# Reading an antibody interface with P56860, one mutation at a time

The target, the protein with UniProt accession P56860: MMTAEVRTPEQGGGPLTTEPRAPRSAPGHADASAPAFGPETDPRDIIRWALAAHPDLLMPSAFNLNGVVLLDLAAQAGYRGEVVFVDTGYHFPETLATRDRLESRYPELTFVTLNAGASPDDGQTPPDLYASDPDACCAARKVDPLQRYLKEQGPSALLNARSRDQASTRADIPFVEEGGARRRVNPLAHWTREQLEAYAAEHDLPVNPLYFDGFLSIGCWPCTRAVKPGEDARAGRWAGKGKTECGLWQGENKL

The starting binder, an antibody Fv: VH: QVQLVQSGAEVKKPGASVKLSCKASGYTFTYYYINWVRQAPGKGLEWIARINPWNGTTYYNEKFKGRATLTADKSTSTAYMQLSSLRSEDTAVYFCARDHFYYGMDVWGQGTTVTVSS VL: DIVMTQSPSSLSASVGDRVTITCKASQDIRNYVAWYQQKPGKAPKALIYAASSLQSGVPDRFTGSGSGTDFTLTISSLQPEDFADYFCQQYNSEPYTFGGGTKVEIK

This is the structural model for those sequences.
Amino acid sequence: MMTAEVRTPEQGGGPLTTEPRAPRSAPGHADASAPAFGPETDPRDIIRWALAAHPDLLMPSAFNLNGVVLLDLAAQAGYRGEVVFVDTGYHFPETLATRDRLESRYPELTFVTLNAGASPDDGQTPPDLYASDPDACCAARKVDPLQRYLKEQGPSALLNARSRDQASTRADIPFVEEGGARRRVNPLAHWTREQLEAYAAEHDLPVNPLYFDGFLSIGCWPCTRAVKPGEDARAGRWAGKGKTECGLWQGENKL
Amino acid sequence: QVQLVQSGAEVKKPGASVKLSCKASGYTFTYYYINWVRQAPGKGLEWIARINPWNGTTYYNEKFKGRATLTADKSTSTAYMQLSSLRSEDTAVYFCARDHFYYGMDVWGQGTTVTVSS
Amino acid sequence: DIVMTQSPSSLSASVGDRVTITCKASQDIRNYVAWYQQKPGKAPKALIYAASSLQSGVPDRFTGSGSGTDFTLTISSLQPEDFADYFCQQYNSEPYTFGGGTKVEIK
């Protein structure tokens, strides 16, 4: 059973728009053609295009470095929608603290927390599933809650923080992915980790404290370690398990 | 060993300025904020301001805005606080302390006594 | 500014006593409370962060608890080295603010 916690932004002044926001339209939303974006395209221009083409745009986030940078760029570009986070019951306290800082910093956004359960012992997931079957654990506690929410909300596109520099499994991600249930927009596709770090530093963004202890890709505590010098940024995820991606980015569950 | 070492005691006249230093060692200086906190004789702790040494961004307690100026030198791992237009009420021990928002102020310097007297 | 109201302002206790110090925040600060110990002429020493997490090297007789607005520091069995001043501090939002302090004195 999934619960959602929503923190609604404070609203200033009354609305002055003469045109209502377009309602979500089931057919035809995917017909808007993306411009030819390139490596030097400002991510904010990609986000502004996505907002115009997809007024129902949603942004899932795990509040890693990429996600925090995307959130700031999106806010600057006029994003006022939902930031959707899945609380698996296994997040580091440092990750939850980063979420809390971001909520305080962006009162104009609506932060939605999807709860997989108050505890790993929620009656639906065996207590040690993360060790014995990490794919089933990820499905039960992360993928399924998010997919149910997305089906309920029906967005025509997602705003994702993926970049090609994150891992070899992401080396070919485009700015805009077609196919599947919805379009996927990756404004940071061509940004390097160095560009992301420089941006976060320049804008004094809240970055997960574990990042500074060598945790370059941060997920749930049972499946995350600090990376060794020279390793791929995601080498600390599911170390020794043969898993390199969450099911959210694979197959028919692909965000 | 993580350590913050502060500059020595200062005696100043009203209206003068003082510049205090806080040298960090044993950790990556740019990864932690540096806070400045003071304690007047017999009084509690009062937060003045903090700086992000990575980018130089600052946040000041409104009480000190316009008089306190924080800077950081990445090349020497040293944070500075200048306090101008000193008054007798500014007589206090001034501490620097690092933090990374979740962990609180986990390491403090030894403090610098500033005495303001005519 | 978030006001941290700390009580008592002082207390007298004997070695072995259980000591409780409270802090009340003027608004919800989640669990972003730290506790510090300060001995005369010394810098504050961090004891607790995130309301209940023990700083490295701090004995487990120190316990922090609470969330939201009401927070407590407990010393389960007071030792001679624990006679000091104690301060709570919120870091939910800037400006960071401290409680007024509690002097723990030998009886």
């Amino acid at each position: 059973m999934m619960t959602a916690e929503v923190r609604t932004p404070e609203q200033g002044g009354g609305p002055l728009t003469t045109e209502p926001r377009a309602p979500r339209s089931a057919p035809g939303h995917a017909d808007a053609s993306a411009p030819a974006f390139g490596p030097e395209t400002d991510p904010r221009d990609i986000i502004r295009w996505a907002l115009a083409a997809h007024p129902d745009l949603l942004m899932p986030s795990a509040f890693n470095l990429n996600g925090v940078v995307l959130l700031d760029l999106a806010a600057q570009a006029g994003y006022r929608g939902e930031v959707v986070f899945v609380d698996t019951g296994y997040h580091f306290p440092e990750t939850l603290a980063t979420r809390d800082r971001l909520e305080s910093r962006y009162p104009e956004l609506t932060f939605v927390t999807l709860n997989a359960g108050a505890s790993p012992d929620d009656g639906q997931t065996p207590p040690d599933l993360y060790a014995s079957d990490p794919d089933a654990c990820c499905a039960a506690r992360k993928v399924d809650p998010l997919q149910r929410y997305l089906k309920e909300q029906g967005p025509s596109a997602l705003l994702n923080a993926r970049s090609r520099d994150q891992a070899s499994t992401r080396a070919d991600i485009p700015f805009v992915e077609e196919g599947g249930a919805r379009r996927r927009v990756n404004p940071l596709a061509h940004w390097t980790r160095e560009q992301l770090e420089a941006y976060a530093a320049e804008h004094d963004l809240p970055v997960n404290p574990l990042y500074f202890d060598g945790f370059l890709s941060i997920g749930c505590w049972p499946c995350t370690r600090a990376v060794k010098p020279g390793e791929d940024a995601r080498a600390g995820r599911w170390a020794g398990k043969g898993k390199t991606e969450c099911g959210l980015w694979q197959g028919e569950n692909k965000l | 060993q993580v350590q913050l070492v502060q500059s020595g005691a200062e005696v100043k006249k009203p209206g003068a300025s003082v510049k205090l230093s806080c040298k960090a060692s044993g950790y990556t200086f740019t990864y932690y904020y540096i806070n400045w906190v003071r304690q007047a004789p017999g009084k509690g702790l009062e937060w003045i301001a903090r700086i992000n040494p990575w980018n130089g961004t600052t946040y000041y307690n409104e009480k000190f805005k316009g008089r306190a100026t924080l800077t950081a030198d990445k090349s020497t791992s040293t944070a500075y606080m200048q306090l101008s237009s000193l008054r007798s009420e500014d007589t206090a021990v001034y501490f620097c302390a690092r933090d990374h928002f979740y962990y609180g102020m986990d390491v403090w310097g030894q403090g610098t006594t500033v005495t303001v007297s005519s | 500014d978030i006001v941290m109201t700390q009580s008592p302002s002082s207390l007298s206790a004997s070695v072995g006593d259980r000591v409780t110090i409270t802090c009340k925040a003027s608004q919800d600060i989640r669990n972003y409370v730290a506790w510090y110990q300060q001995k005369p002429g010394k810098a504050p020493k961090a004891l607790i962060y995130a309301a209940s997490s023990l700083q490295s090297g701090v004995p487990d007789r120190f316990t922090g608890s609470g969330s939201g607005t009401d927070f407590t520091l407990t010393i389960s069995s007071l030792q001679p080295e624990d006679f000091a001043d104690y301060f709570c501090q919120q870091y939910n939002s800037e400006p960071y603010t401290f409680g007024g302090g509690t002097k723990v004195e030998i009886k």

The binding site was mostly helical and spanned two stretches of the target, roughly Pro93 to Ser104 and Glu197 to Asp213. It mixed acidic residues, including Asp204 in a loop, with nonpolar surfaces such as Ala97, Pro209 and Phe212.

Binder residues are marked HC for the heavy chain or LC for the light chain, and numbering runs sequentially along each chain. All structures and effects on binding described here came from a structure prediction model, and none from a laboratory test. Each trial made one mutation in the parent, meaning the best design up to that point.

## 1. LC arginine 30 to histidine

LC Arg30, in CDR-L1, lay against target Asp100 and formed salt bridges with both Asp100 and Glu103. With histidine there, the predicted affinity of the binder for the target fell sharply, and the parent was kept.

The model could not place this variant reliably, so its contacts were unknown. Histidine is shorter than arginine and mostly uncharged, which probably made it a poor partner for the two carboxylates.

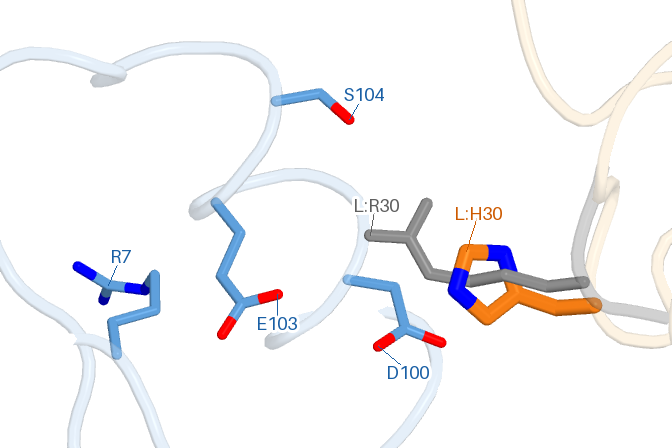
LC arginine 30 to histidine, with the old side chain in gray, the new one in orange, and target Arg7, Asp100, Glu103 and Ser104 in blue. Throughout, dashed lines are the polar contacts of just the one model drawn; the text goes by what most predictions agree on, which may be fewer bonds.

## 2. HC threonine 57 to glutamate

HC Thr57, in CDR-H2, made a hydrogen bond to target Asp204. With glutamate introduced, the modelled affinity fell, and the mutation was dropped.

The new carboxylate sat close to that of Asp204. Nearby, HC Asn52 traded its bond to Asp204 for one to the backbone of target Ala201, while HC Asn55 lost its hold on Ala201. Repulsion between the two acids probably unsettled the loop.

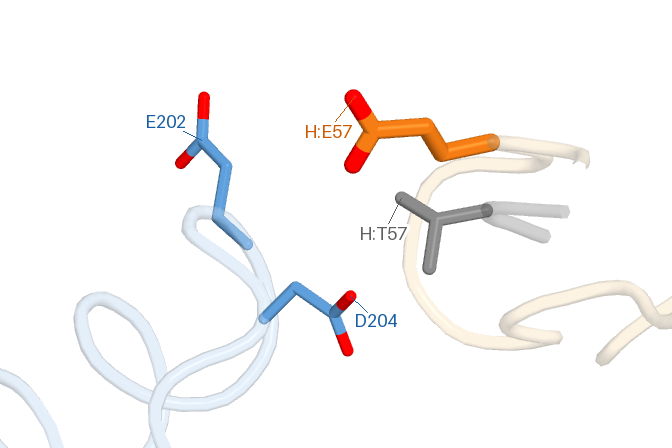
HC threonine 57 to glutamate, beside target Glu202 and Asp204.

## 3. HC threonine 57 to serine

The parent still had HC Thr57 bonded to target Asp204. Once serine went in, the parent was slightly outperformed as a predicted binder, and this variant replaced it.

HC Ser57 kept the hydrogen bond and also rested against Asp204. Serine has threonine's hydroxyl without its methyl group, which may have allowed a closer fit.

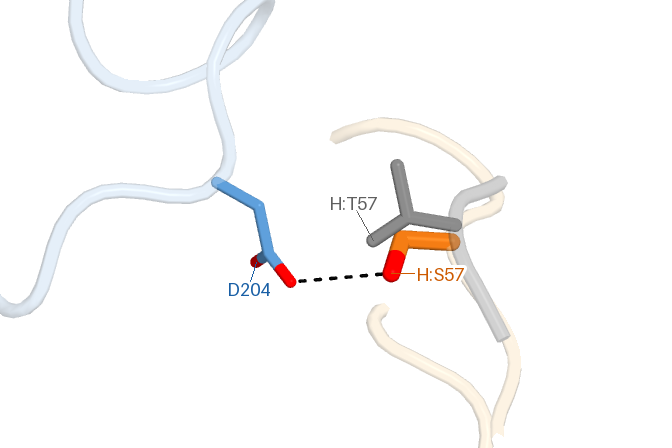
HC threonine 57 to serine, beside target Asp204.

## 4. HC phenylalanine 101 to tryptophan

HC Phe101, in CDR-H3, was nestled against target Ala97, Thr98, Arg101 and Pro209. With tryptophan, the computed affinity rose slightly, and the mutation was carried forward.

HC Trp101 packed against only Ala97 and Arg101 of the target, so the contacts did not readily explain the gain. One possibility is that the broader, electron-rich indole ring suited the arginine better.

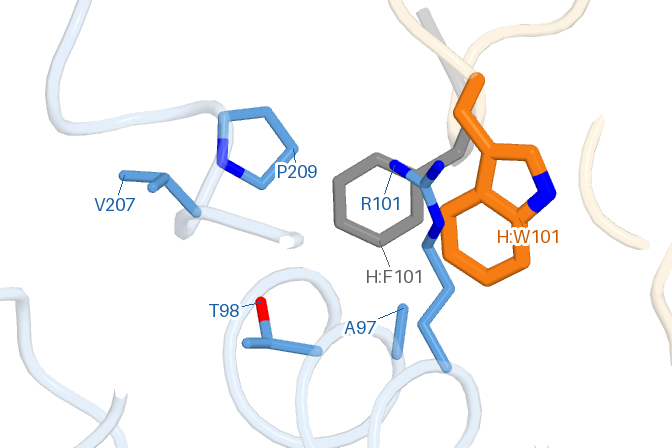
HC phenylalanine 101 to tryptophan, among target Ala97, Thr98, Arg101, Val207 and Pro209.

## 5. HC asparagine 52 to glutamate

HC Asn52, in CDR-H2, was another hydrogen-bond partner of target Asp204. With glutamate introduced, the predicted affinity fell steeply, and the parent stayed.

No trustworthy arrangement of the complex emerged. As in trial 2, the likely trouble was a negative charge placed next to Asp204.

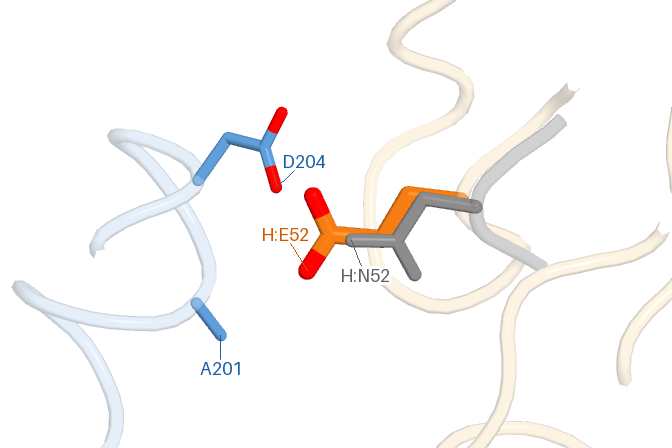
HC asparagine 52 to glutamate, near target Ala201 and Asp204.

## 6. LC arginine 30 to alanine

This mutation shortened LC Arg30, the partner of target Asp100 and Glu103, to a methyl side chain. With the swap made, the parent was predicted to be by far the better binder and was retained.

Again the model was unsure where the antibody sat. Alanine can form neither salt bridge, so this result and the histidine variant together suggested a need for a long, positive side chain.

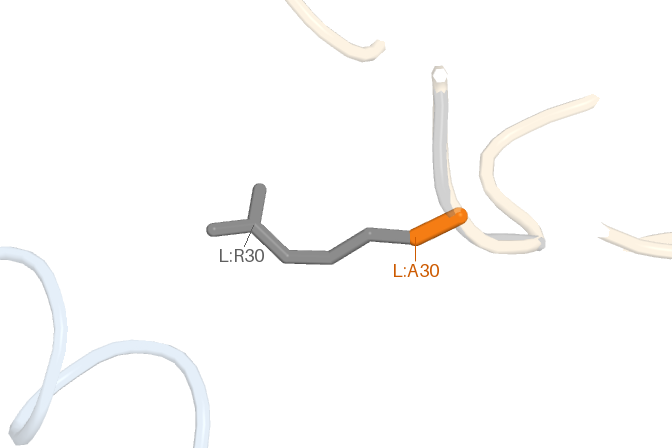
LC arginine 30 to alanine, with the old binder laid onto the new pose and no target residue close enough to be drawn.

## 7. HC histidine 100 to arginine

HC His100, in CDR-H3, leaned on target Pro209 and Phe212 and hydrogen-bonded to the Pro209 backbone. With arginine, the modelled affinity rose, and the variant became the parent.

HC Arg100 preserved the packing on both residues and added a salt bridge to target Asp213. That ion pair was the likely source of the gain. Arginine can lay its hydrocarbon stem along a nonpolar surface while its charged tip reaches an acid beyond.

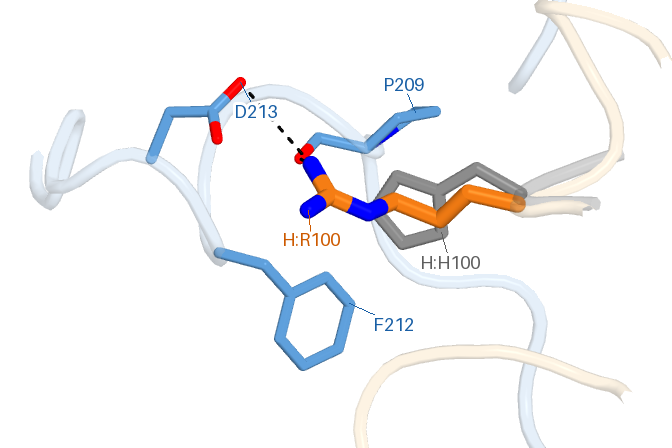
HC histidine 100 to arginine, with target Pro209, Phe212 and Asp213.

## 8. HC asparagine 55 to tyrosine

HC Asn55, in CDR-H2, made a hydrogen bond to the backbone of target Ala201. With tyrosine introduced, the expected affinity held about steady, and the parent was kept.

HC Tyr55 lay against target Ala201 and Glu202 and hydrogen-bonded to Glu202. Among other shifts, however, HC Asn52 and HC Ser57 both lost their bonds to target Asp204. The gains and losses may have cancelled.

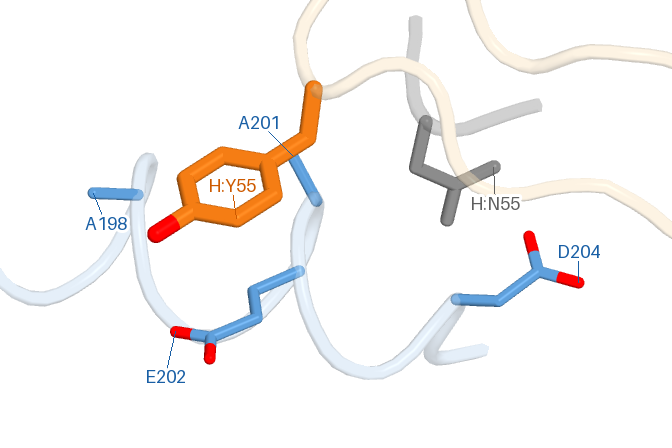
HC asparagine 55 to tyrosine, near target Ala198, Ala201, Glu202 and Asp204.

## 9. HC asparagine 55 to serine

HC Asn55, still bonded to the backbone of target Ala201, was next exchanged for a smaller polar residue. Once serine went in, the parent was roughly matched as a predicted binder and stayed in place.

HC Ser55 made the same backbone bond. HC Asn52 also gained one to Ala201, while HC Ser57 lost its bond to target Asp204. Serine appeared simply to stand in for asparagine.

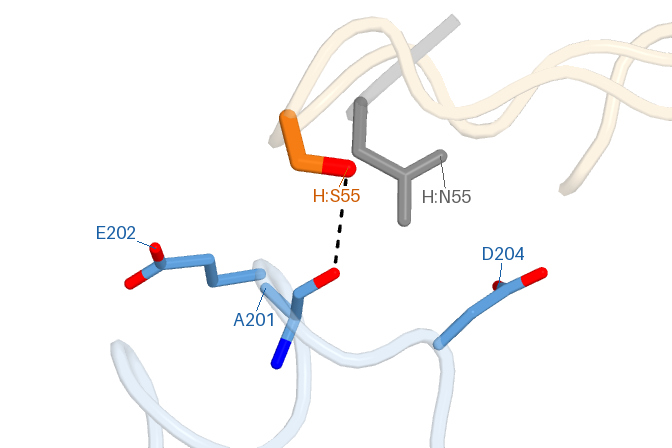
HC asparagine 55 to serine, near target Ala201, Glu202 and Asp204.

## 10. HC tyrosine 31 to methionine

HC Tyr31, in CDR-H1, rested against target Phe212. With methionine, the computed affinity fell a long way, and the mutation was discarded.

HC Met31 still touched Phe212, so the local contacts did not account for so large a loss. A flexible chain may have been a poor substitute for a rigid aromatic ring. LC Arg30 also lost its salt bridge to target Glu103, suggesting that the effect spread across the interface.

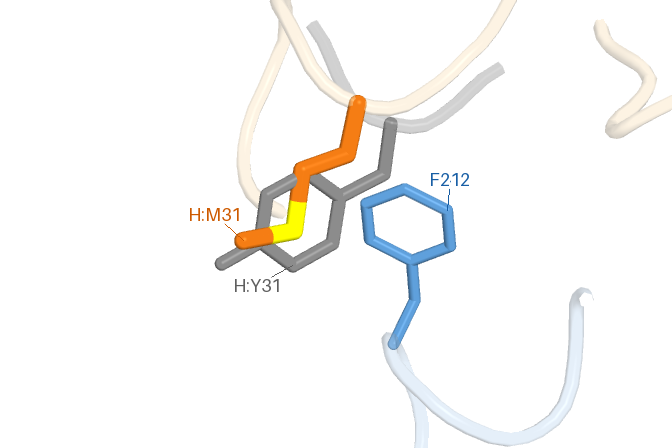
HC tyrosine 31 to methionine, beside target Phe212.

## 11. HC asparagine 55 to glycine

This mutation removed the side chain of HC Asn55, the residue bonded to the backbone of target Ala201. With glycine introduced, the predicted affinity rose greatly, and the variant became the parent.

HC Gly55 only grazed Ala201. Elsewhere, HC Tyr33 gained a hydrogen bond to target Arg101 and packing against target Asp204, although HC Ser57 lost its bond to Asp204 and HC Arg50 came near the like charge of target Arg101.

These mixed changes did not clearly explain the size of the gain. Since tyrosine and serine made little difference here, the cause may have been the backbone: glycine allows turn geometries that strain other residues, and could have let the loop settle.

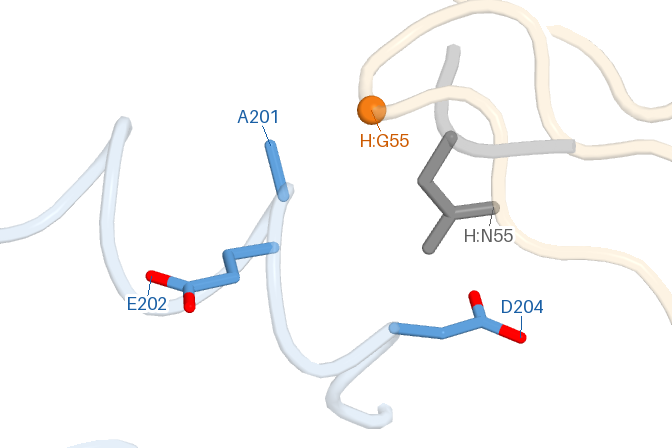
HC asparagine 55 to glycine, near target Ala201, Glu202 and Asp204.

## 12. HC arginine 100 to phenylalanine

HC Arg100 lay along target Pro209 and Phe212, bonded to the Pro209 backbone and paired with target Asp213. With phenylalanine swapped in, the parent remained the better predicted binder and was kept.

HC Phe100 retained the packing but lost both polar interactions. Histidine had also lacked the salt bridge, which supported the inference that reaching Asp213 set arginine apart.

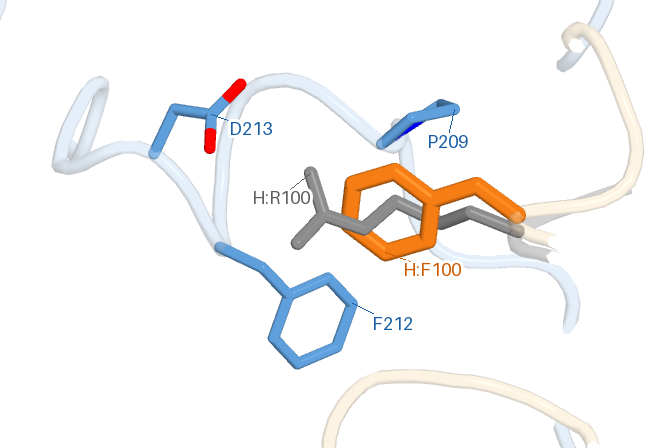
HC arginine 100 to phenylalanine, with target Pro209, Phe212 and Asp213.

## 13. LC arginine 30 to glutamate

In this parent, LC Arg30 formed salt bridges with target Asp100 and Glu103 and hydrogen bonds with Ser104 and the Asp100 backbone. It also sat near the positive charge of target Arg7. With glutamate, the modelled affinity fell sharply, and the parent stood.

LC Glu30 gained a salt bridge to Arg7, but gave up the arginine's bonds and put a negative charge beside Asp100. Pairing with the acids evidently mattered more than satisfying the one basic neighbour.

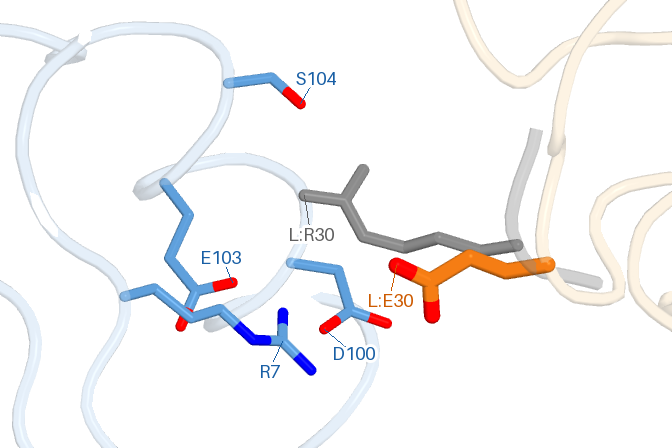
LC arginine 30 to glutamate, among target Arg7, Asp100, Glu103 and Ser104.

## 14. HC asparagine 52 to lysine

HC Asn52 still hydrogen-bonded to target Asp204. With lysine introduced, the predicted affinity held roughly steady, and the mutation was not adopted.

HC Lys52 made only glancing contact with target Asp204 and Phe212, forming no salt bridge, and HC Arg100 lost its packing against Phe212. The asparagine's bond thus seemed dispensable, which pointed to charge as the reason glutamate fared so poorly in trial 5.

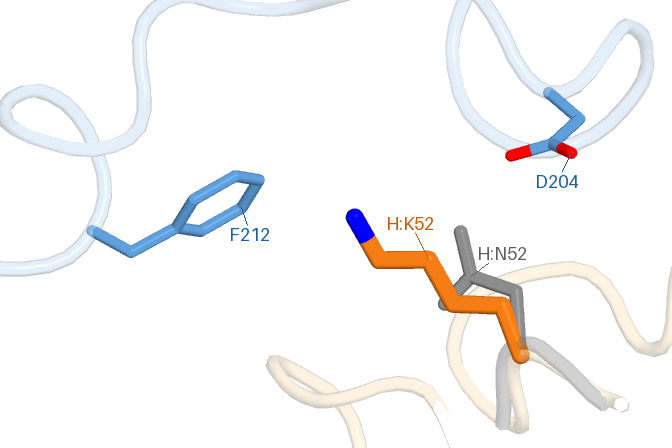
HC asparagine 52 to lysine, near target Asp204 and Phe212.

## The best design of the series

The top-ranked variant came from trial 11: VH: QVQLVQSGAEVKKPGASVKLSCKASGYTFTYYYINWVRQAPGKGLEWIARINPWGGSTYYNEKFKGRATLTADKSTSTAYMQLSSLRSEDTAVYFCARDRWYYGMDVWGQGTTVTVSS VL: DIVMTQSPSSLSASVGDRVTITCKASQDIRNYVAWYQQKPGKAPKALIYAASSLQSGVPDRFTGSGSGTDFTLTISSLQPEDFADYFCQQYNSEPYTFGGGTKVEIK

It carried four HC mutations: asparagine 55 to glycine, threonine 57 to serine, histidine 100 to arginine and phenylalanine 101 to tryptophan. It was predicted to bind far better than the starting design, and its interface was modelled with confidence.

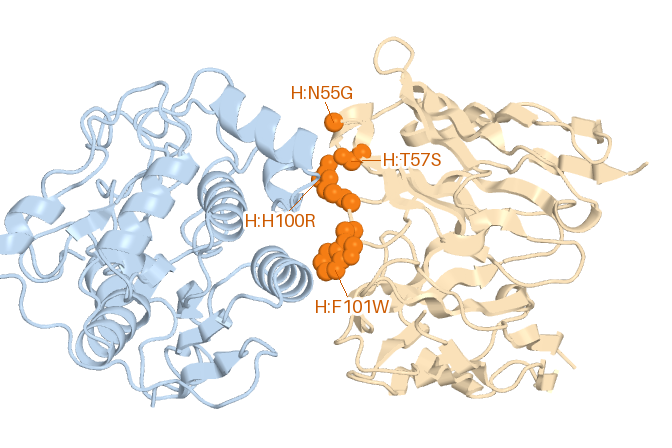
The whole final complex, with the target in pale blue, the binder in pale orange and the side chains that differ from the start as orange spheres.

## What this target wants from a binder

The predictions favored arginine at two acidic spots: LC position 30, facing target Asp100 and Glu103, and HC position 100, reaching target Asp213 across Pro209 and Phe212. They also favored aromatic rings, with HC Tyr31 on target Phe212 and a slight preference for HC Trp101 on target Ala97 and Arg101. HC Tyr33, Arg50, Trp54, Tyr102 and Tyr103, along with LC Tyr32, supplied much of the remaining interface, but were never varied.

In CDR-H2, the predictions strongly favored glycine at HC position 55 and slightly favored serine at HC position 57, while HC position 52 accepted asparagine or lysine. They argued against glutamate at HC positions 52 and 57 beside target Asp204, against trading either favored arginine for a neutral or acidic residue, and against replacing the ring at HC position 31 with methionine.